The target is an MmcQ family protein from Kingella kingae: MAGTTHRPTIWCIARIFVDKIPTYAVYRHSSNRKWFAIVMQIAGTQIGLDDVDNLAVVNVKLLPEWITQLSGQHGFAPAYHMNKKHWLSVRLDNTLPSSQIVDLLKTGFEQTR

The starting design is a minibinder of 71 residues: MPKSLAQESVEIYSRELKKAIENNPSKAAKIELFEDVEVAVNILRMFAPPSDKGLLEELVKVKEEAKKLAQ

The predicted pose of the binder on its target:
Amino acid sequence: MAGTTHRPTIWCIARIFVDKIPTYAVYRHSSNRKWFAIVMQIAGTQIGLDDVDNLAVVNVKLLPEWITQLSGQHGFAPAYHMNKKHWLSVRLDNTLPSSQIVDLLKTGFEQTR
Amino acid sequence: MPKSLAQESVEIYSRELKKAIENNPSKAAKIELFEDVEVAVNILRMFAPPSDKGLLEELVKVKEEAKKLAQ
């Protein structure tokens, strides 16, 4: 962990896939402090996985057209307890390549300021 | 000591609500404010420590006011 003062940026979130996935973290735009990504643990039952107690997801703020395109695809789930029009859960259990998830986070970060 | 996520959320969204009341922005902007506060409330219900319960209740009031504004 760097010892310098620093604002959360998209580059900080990409380190999730190099370092340990946090149990819970909120990532904000530095300019207006609004949330664009939220790492959390959810119960597997929230996404139809009855045999999984908990799994990590990142909830990503996205334009609705991205939500429409990605919904139903393997590795994505409706955002539990969140505004499903603008948020989508992305599994962090190696269902998707980390590079794909980082690209999606960059897209959401840039488009939903 | 840095502000907790709950305290920061109350400050940000109370300020944004006050601005929205004063400026009467578009309905779309009012809806966006409500939706942002709603996400913050939902997440803080799951993860905020018990010591932030009062701040969470404050944020719920901000959410309800934002909802009325967006109607």

The site combines strands and loops. Target Tyr24, Val26, Trp35, Met40, Met82 and Trp87 offer aromatic and nonpolar surface, while Arg28, Arg33, Lys34 and Lys61 supply positive charge. The binder lays helix 2 across this surface, with further contacts from helix 1. All structures and binding outcomes here are computational estimates, and none has been measured. Each variant mutates the binder and is compared with the baseline, the best design so far.

## Variant 1: positions 39 and 47

The mutations are valine 39 to tryptophan and phenylalanine 47 to alanine. Binder Val39 rests against target Trp35, Met82 and Trp87, and Phe47 against target Tyr24 and Met40. The pair is predicted to bind more loosely than the baseline and is dropped. No reliable pose emerges, so crowding at 39 and lost packing at 47 are only possible explanations.

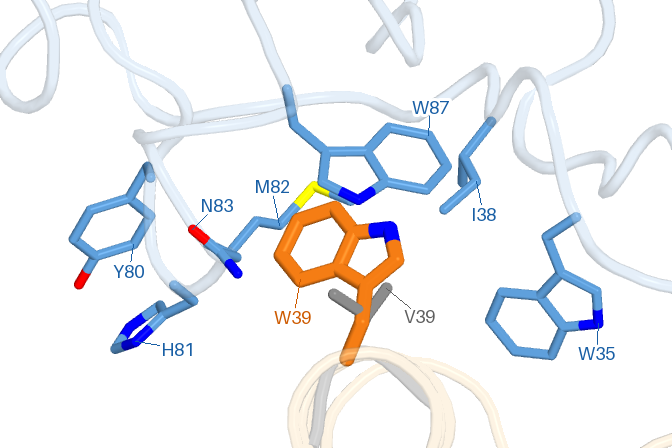
Valine 39 to tryptophan, overlaid on the baseline pose, with the old side chain gray, the new one orange and target residues including Trp35, Met82 and Trp87 blue. Each close-up shows one of several predicted models, with close polar atoms joined by dashes; a bond that most other predictions lack is treated as absent in the text.

## Variant 2: positions 5 and 8

This variant changes leucine 5 to tryptophan and glutamate 8 to tyrosine. The leucine touches target Val26 and Trp35, and the glutamate forms salt bridges with target Arg28 and Arg33. Carrying both mutations, the binder is expected to attach less firmly, so the baseline stands. Its placement is uncertain, but losing the charge that pairs with the arginines plausibly contributes.

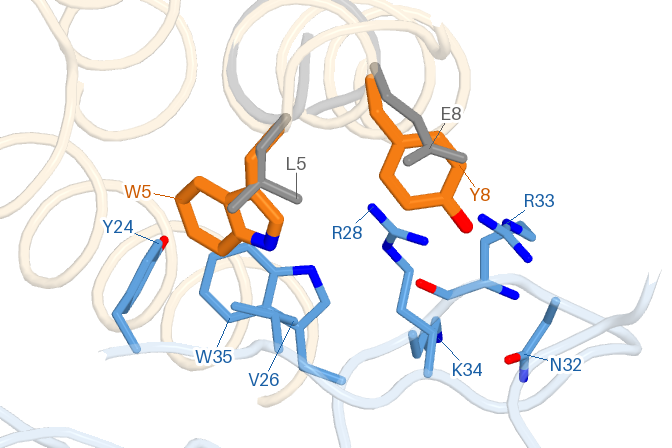
Leucine 5 to tryptophan and glutamate 8 to tyrosine, overlaid on the baseline pose near target Val26, Arg28, Arg33 and Trp35.

## Variant 3: position 5

Leucine 5 to proline alone alters the side chain beside target Val26 and Trp35. Given this mutation, predicted binding is essentially unaltered, and leucine stays. Proline keeps the Val26 contact and loses Trp35, while its backbone hydrogen bonds to target Arg28. The gains and losses may cancel.

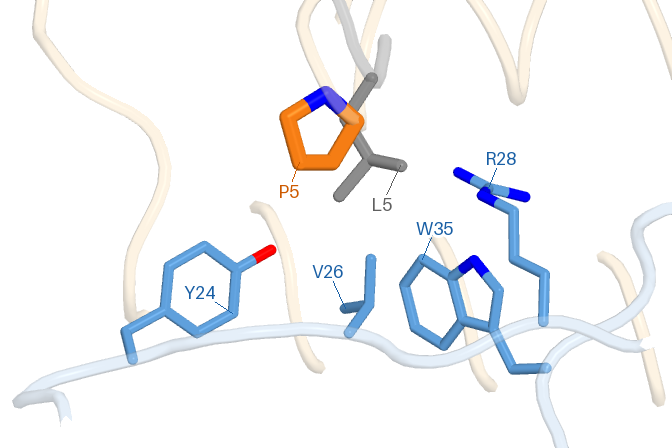
Leucine 5 to proline, with target Tyr24, Val26, Arg28 and Trp35.

## Variant 4: positions 5 and 47

Leucine 5 to phenylalanine comes with phenylalanine 47 to valine. The leucine meets target Val26 and Trp35, and the original phenylalanine meets target Tyr24 and Met40. What the pair does in the model is reduce binding, and neither is kept. Without a dependable pose, the contacts cannot tell us why.

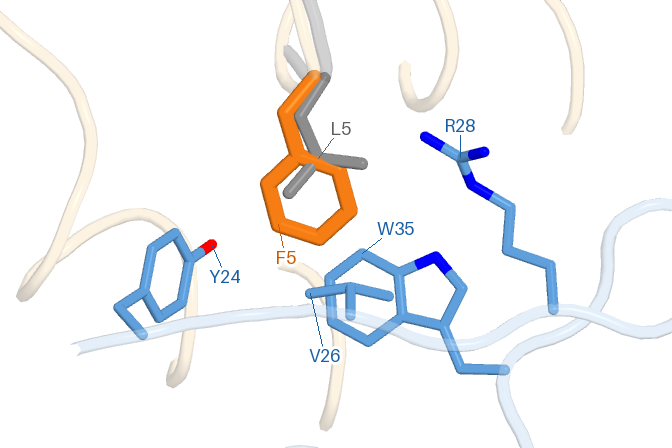
Leucine 5 to phenylalanine, overlaid on the baseline pose near target Val26 and Trp35.

## Variant 5: position 44

Leucine 44 to phenylalanine changes a helix 2 residue that only grazes target Tyr24. The computed outcome is a much more stable complex, and this becomes the baseline. Binder Phe44 packs against target Trp35, and binder Leu5 gains contact with target Arg28. The larger ring probably reaches aromatic surface that leucine leaves uncovered.

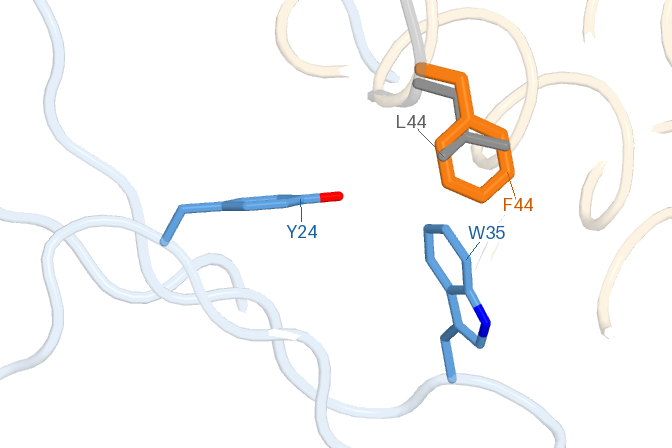
Leucine 44 to phenylalanine, with target Tyr24 and Trp35.

## Variant 6: position 47

Phenylalanine 47 to valine replaces the ring lying on target Tyr24 and Met40. The prediction flags this variant as far looser than the baseline, so phenylalanine stays. Valine still touches Tyr24 but no longer reaches Met40, suggesting that this position needs enough bulk to span both.

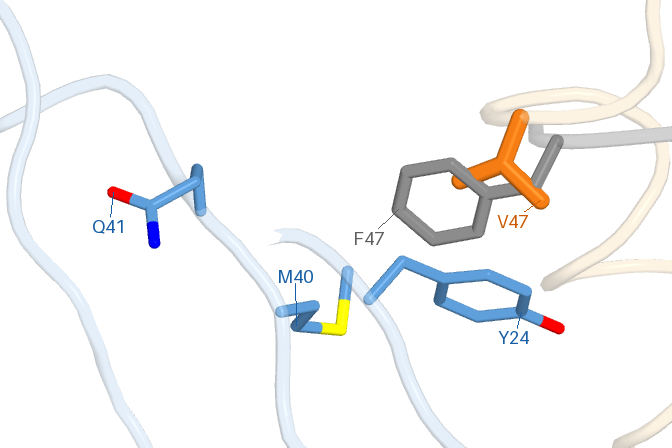
Phenylalanine 47 to valine, with target Tyr24, Met40 and Gln41.

## Variant 7: position 46

Methionine 46 to valine changes a helix 2 residue touching target Met40 and His81. Carrying it, the binder is predicted to attach much less firmly, and the baseline holds. Valine retains only His81, and binder Asn42 loses its hydrogen bond to that residue's backbone. In this pose, methionine's reach seems to support neighboring contacts as well as its own.

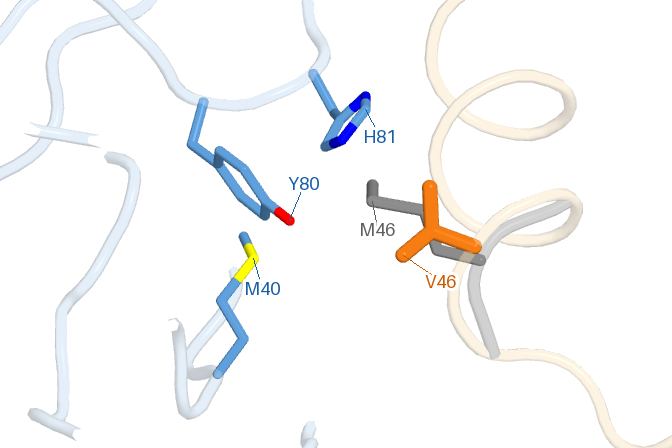
Methionine 46 to valine, with target Met40, Tyr80 and His81.

## Variant 8: position 12

Isoleucine 12 to histidine alters a helix 1 residue that leans on target Arg33. Given this mutation, the model expects about the same binding, and it is not adopted here. Histidine also lies against Arg33, so the contact apparently tolerates different side chains.

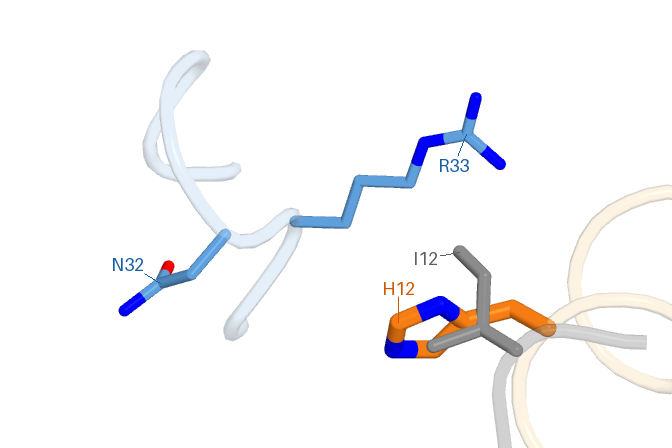
Isoleucine 12 to histidine, with target Asn32 and Arg33.

## Variant 9: positions 12 and 39

Isoleucine 12 to histidine now accompanies valine 39 to aspartate. In the baseline, the isoleucine touches target Arg33, and the valine touches target Trp35 and Trp87. What the pair does is boost predicted binding, and both mutations carry forward.

The pose shifts. Binder Asp39 forms a salt bridge with target Lys61, hydrogen bonds to target Trp87 and touches target Met82, while binder Glu38 gains a hydrogen bond to target Asn83. Since the histidine alone makes little difference, aspartate is the likely cause. A largely nonpolar patch can accept a charge when polar partners are within reach.

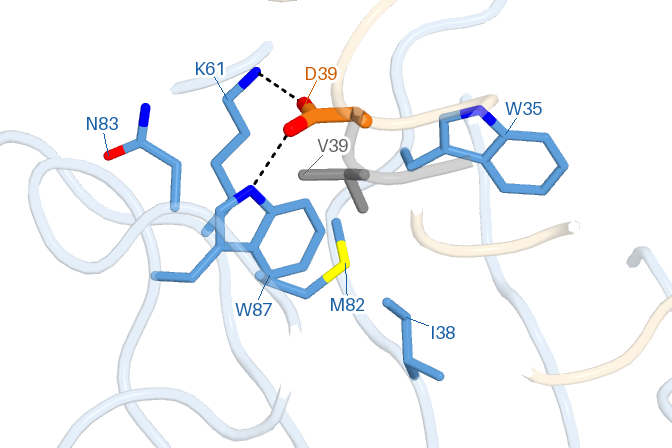
Valine 39 to aspartate, with target Lys61, Met82, Asn83 and Trp87.

## Variant 10: positions 32 and 48

The mutations are glutamate 32 to tryptophan and alanine 48 to methionine. The glutamate, on helix 2, pairs with target Lys34, while the alanine sits in a loop without steady target contact. The predicted outcome is a less stable complex, and both are dropped. Neither new side chain consistently engages the target, so a salt bridge appears to be lost without compensation.

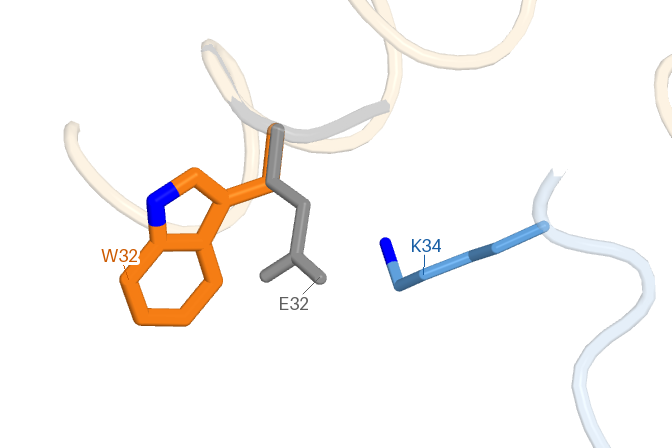
Glutamate 32 to tryptophan, with target Lys34.

## Variant 11: positions 8 and 35

Glutamate 8 to tyrosine is paired with glutamate 35 to phenylalanine. Binder Glu8 bridges to target Arg28 and Arg33, and binder Glu35 hydrogen bonds to target His86. The prediction flags far looser binding, and the baseline stands. No trustworthy pose results. Removing two acids from a positively charged neighborhood is a plausible cause, though their effects cannot be separated.

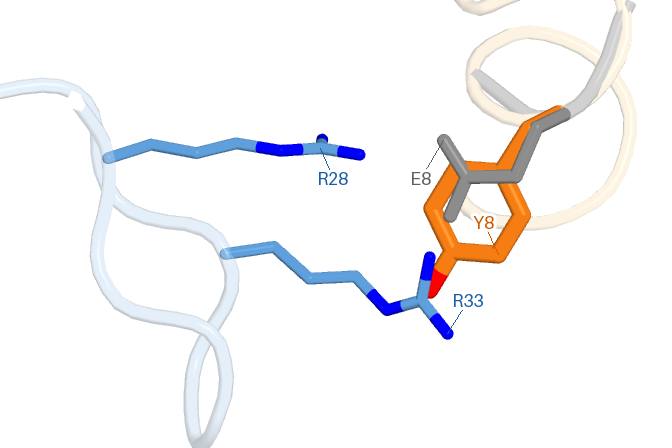
Glutamate 8 to tyrosine, overlaid on the baseline pose near target Arg28 and Arg33.

## Variant 12: positions 46 and 52

Methionine 46 to valine comes with aspartate 52 to glutamate. The methionine now touches target Met40, Tyr80, His81 and Met82, while the aspartate, in a loop, has no lasting target contact. Carrying both, the binder is expected to attach more firmly, and this becomes the baseline.

Binder Val46 touches only target His81, and Glu52 remains off the interface. The pose shifts, however: binder Glu35 gains a salt bridge with target Lys85, and binder Asp39 bonds to the backbone of target Asn83, although some other contacts lapse. The contrast with variant 7 suggests that valine's effect depends on its surroundings, now including Asp39, but a contribution from Glu52 cannot be excluded.

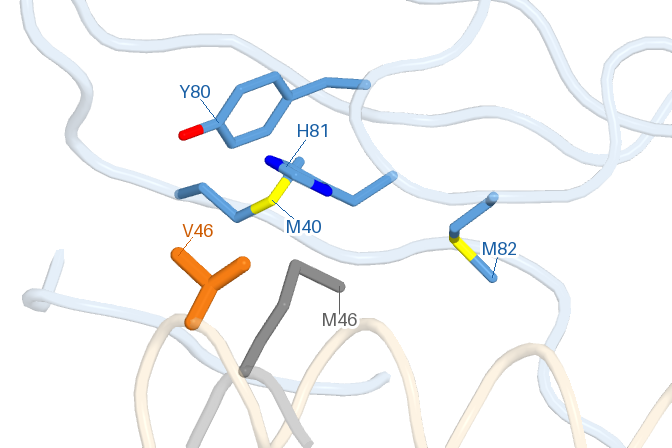
Methionine 46 to valine, with target Met40, Tyr80, His81 and Met82.

## Variant 13: positions 12 and 47

This variant changes histidine 12 to phenylalanine and phenylalanine 47 to leucine. The histidine touches target Arg33, and the ring at 47 covers target Thr23, Tyr24, Met40 and Tyr80. Given the pair, expected binding is roughly unaltered, and the baseline stays. Binder Phe12 keeps the Arg33 contact. Leucine, unlike valine, spans both Tyr24 and Met40, which may explain why it is tolerated.

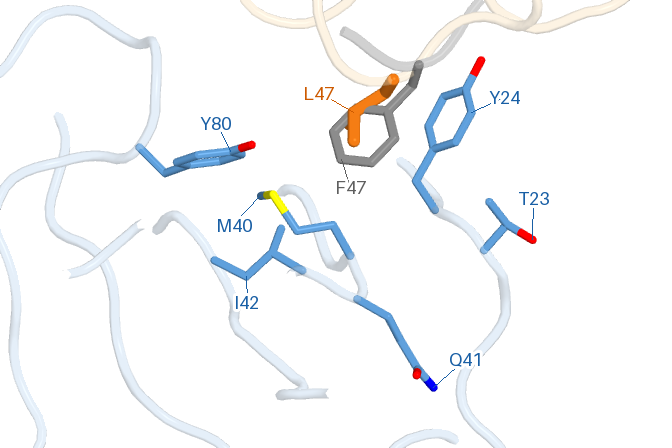
Phenylalanine 47 to leucine, with target Thr23, Tyr24, Met40 and Tyr80.

## Variant 14: positions 30 and 44

Lysine 30 to leucine joins phenylalanine 44 to methionine, both on helix 2. The lysine has no steady target partner, whereas the phenylalanine lies against target Tyr24 and Trp35. What these mutations do is reduce predicted binding, and neither is kept. The pose shifts, and neither new residue holds a target contact. Loss of the ring is the likelier cause, consistent with variant 5.

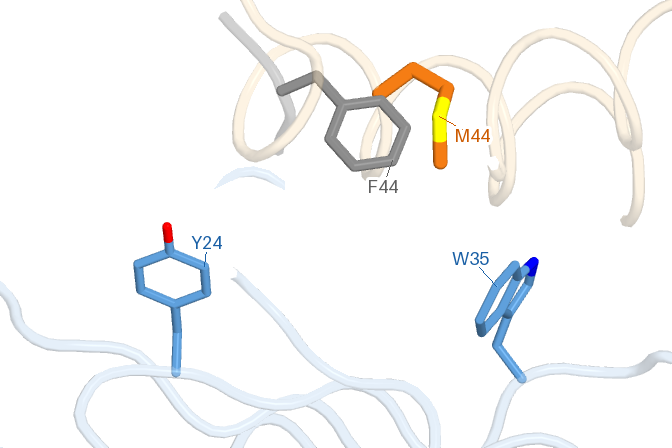
Phenylalanine 44 to methionine, with target Tyr24 and Trp35.

## Variant 15: positions 39 and 43

The mutations are aspartate 39 to histidine and isoleucine 43 to tryptophan. The aspartate hydrogen bonds to target Asn83 and Trp87, and the isoleucine sits among target Tyr24, Trp35 and Met82. The computed outcome is a greatly destabilized complex, so both are dropped. The binder cannot be placed reliably, but two larger rings may overfill the center of the interface.

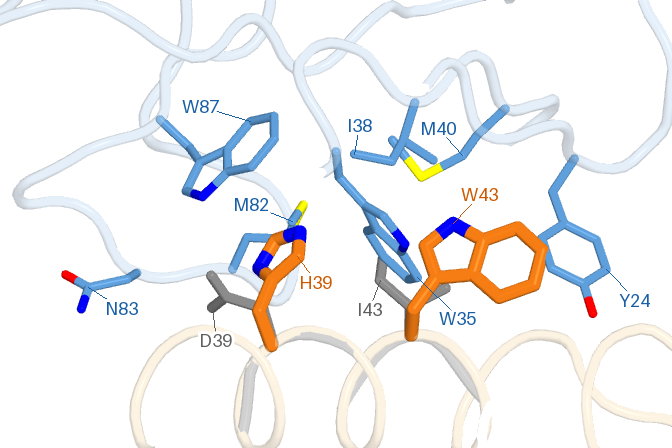
Aspartate 39 to histidine and isoleucine 43 to tryptophan, overlaid on the baseline pose near target Tyr24, Trp35, Met82 and Trp87.

## Variant 16: positions 40 and 42

Alanine 40 to valine accompanies asparagine 42 to threonine. The alanine contacts target Trp35, and the asparagine just brushes target His81. The prediction flags this pair as much looser than the baseline, which stays. Both new residues pack against those same partners, but binder Phe44 loses target Tyr24 and binder Glu35 loses its bond to target His86. Added bulk may disturb the seating of helix 2, and both replacements are beta-branched, a shape helices often disfavor.

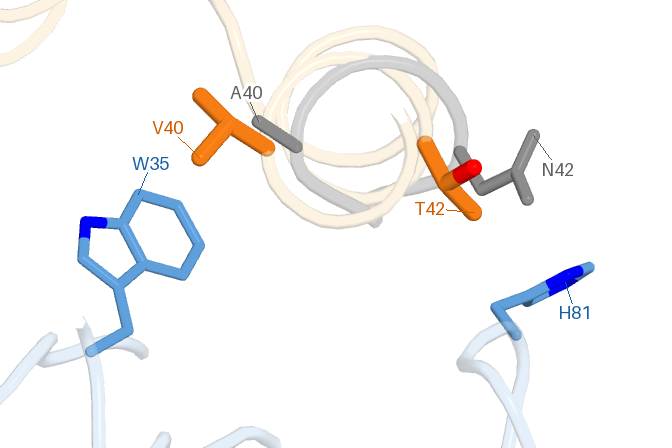
Alanine 40 to valine and asparagine 42 to threonine, with target Trp35 and His81.

## Variant 17: positions 13 and 36

Tyrosine 13 to arginine comes with aspartate 36 to leucine. The tyrosine, on helix 1, scarcely reaches target Trp35, and the aspartate pairs with target Lys34. Carrying these mutations, the binder is predicted to attach far less firmly, and neither is kept. The pose is unresolved, but removing an acid and adding a base probably suits this positively charged surface poorly.

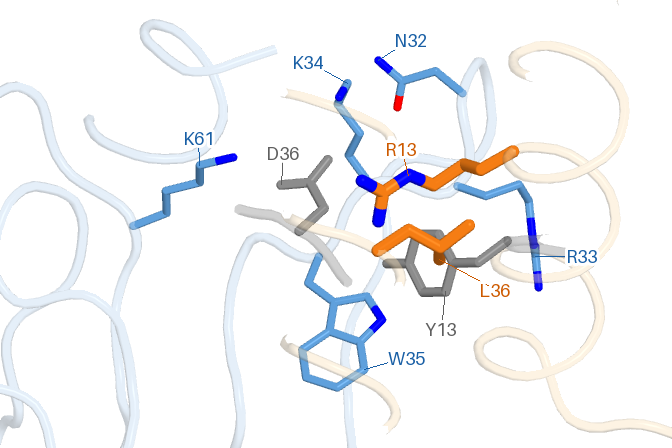
Tyrosine 13 to arginine and aspartate 36 to leucine, overlaid on the baseline pose near target Arg33, Lys34, Trp35 and Lys61.

## Variant 18: positions 5 and 39

Leucine 5 to proline is combined with aspartate 39 to glutamate. The leucine touches target Val26, and the aspartate engages target Met82, Asn83 and Trp87. Given both mutations, the model expects sharply diminished binding, and the baseline holds.

Binder Glu39 keeps Met82 and Trp87 but misses the Asn83 backbone, while binder Glu35 loses target Lys85 and His86. Proline bonds to target Arg28, as it does in variant 3. Its neutral result there points toward glutamate's extra length, although the baselines differ.

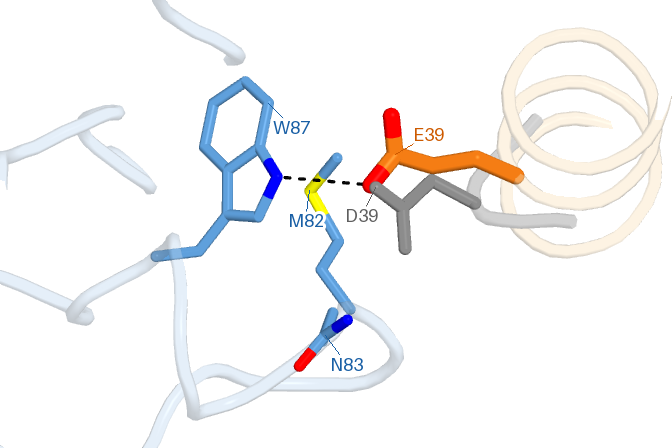
Aspartate 39 to glutamate, with target Met82, Asn83 and Trp87.

## Variant 19: positions 43 and 46

This variant changes isoleucine 43 to tyrosine and valine 46 to glutamine. The isoleucine contacts target Tyr24, Trp35 and Met82, and the valine contacts target His81. The predicted outcome is a far less stable complex, and both are dropped.

Tyrosine meets target Val26, Trp35 and Ile38, and glutamine hydrogen bonds to His81. Yet binder Glu35, Asp39 and Phe44 lose their links to target Lys85, Asn83 and Tyr24, respectively. The larger side chains seem to gain contacts at their neighbors' expense.

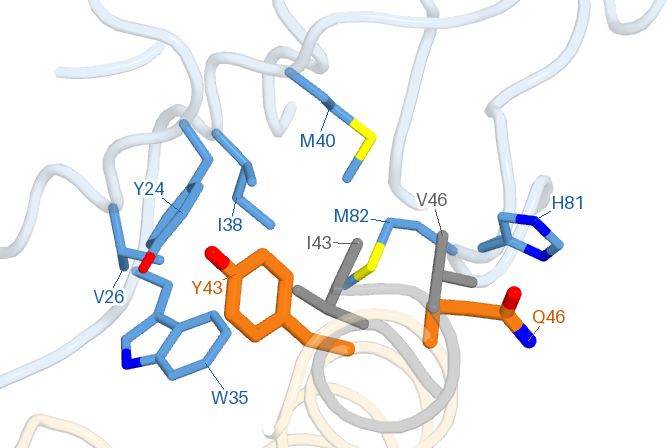
Isoleucine 43 to tyrosine and valine 46 to glutamine, with target Tyr24, Val26, Trp35, Ile38 and His81.

## What the predictions favor

The best design overall is variant 12: MPKSLAQESVEHYSRELKKAIENNPSKAAKIELFEDVEDAVNIFRVFAPPSEKGLLEELVKVKEEAKKLAQ

It carries His12, Asp39, Phe44, Val46 and Glu52, and is predicted to bind far better than the starting design.

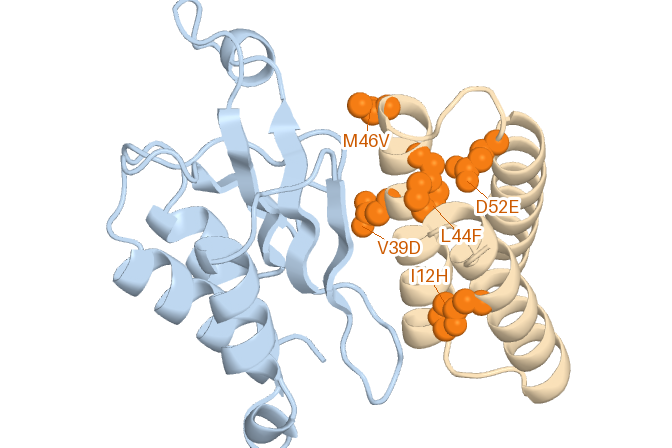
The whole final complex, with the target pale blue, the binder pale orange and side chains that differ from the start as orange spheres.

The predictions favor a closely fitted nonpolar face on binder helix 2. Position 44 does best with an aromatic ring against target Trp35, and position 47 with phenylalanine or leucine spanning target Tyr24 and Met40. Binder Ala40 and Ile43 appear best left at their present size, though that evidence comes from paired mutations.

At binder position 39, the favored residue is a short aspartate that hydrogen bonds to target Trp87 and the Asn83 backbone. Around it, acids match the target's positive charges: binder Glu8 with target Arg28, binder Glu32 and Asp36 with target Lys34, and binder Glu35 with target Lys85.

Binder position 12 is permissive, position 5 tolerates proline in the starting design, and the preferred side chain at 46 seems to depend on the pose. The predictions argue against trading the interface acids for hydrophobic residues, shrinking position 47 to valine or alanine, and placing large rings at 39 or 43.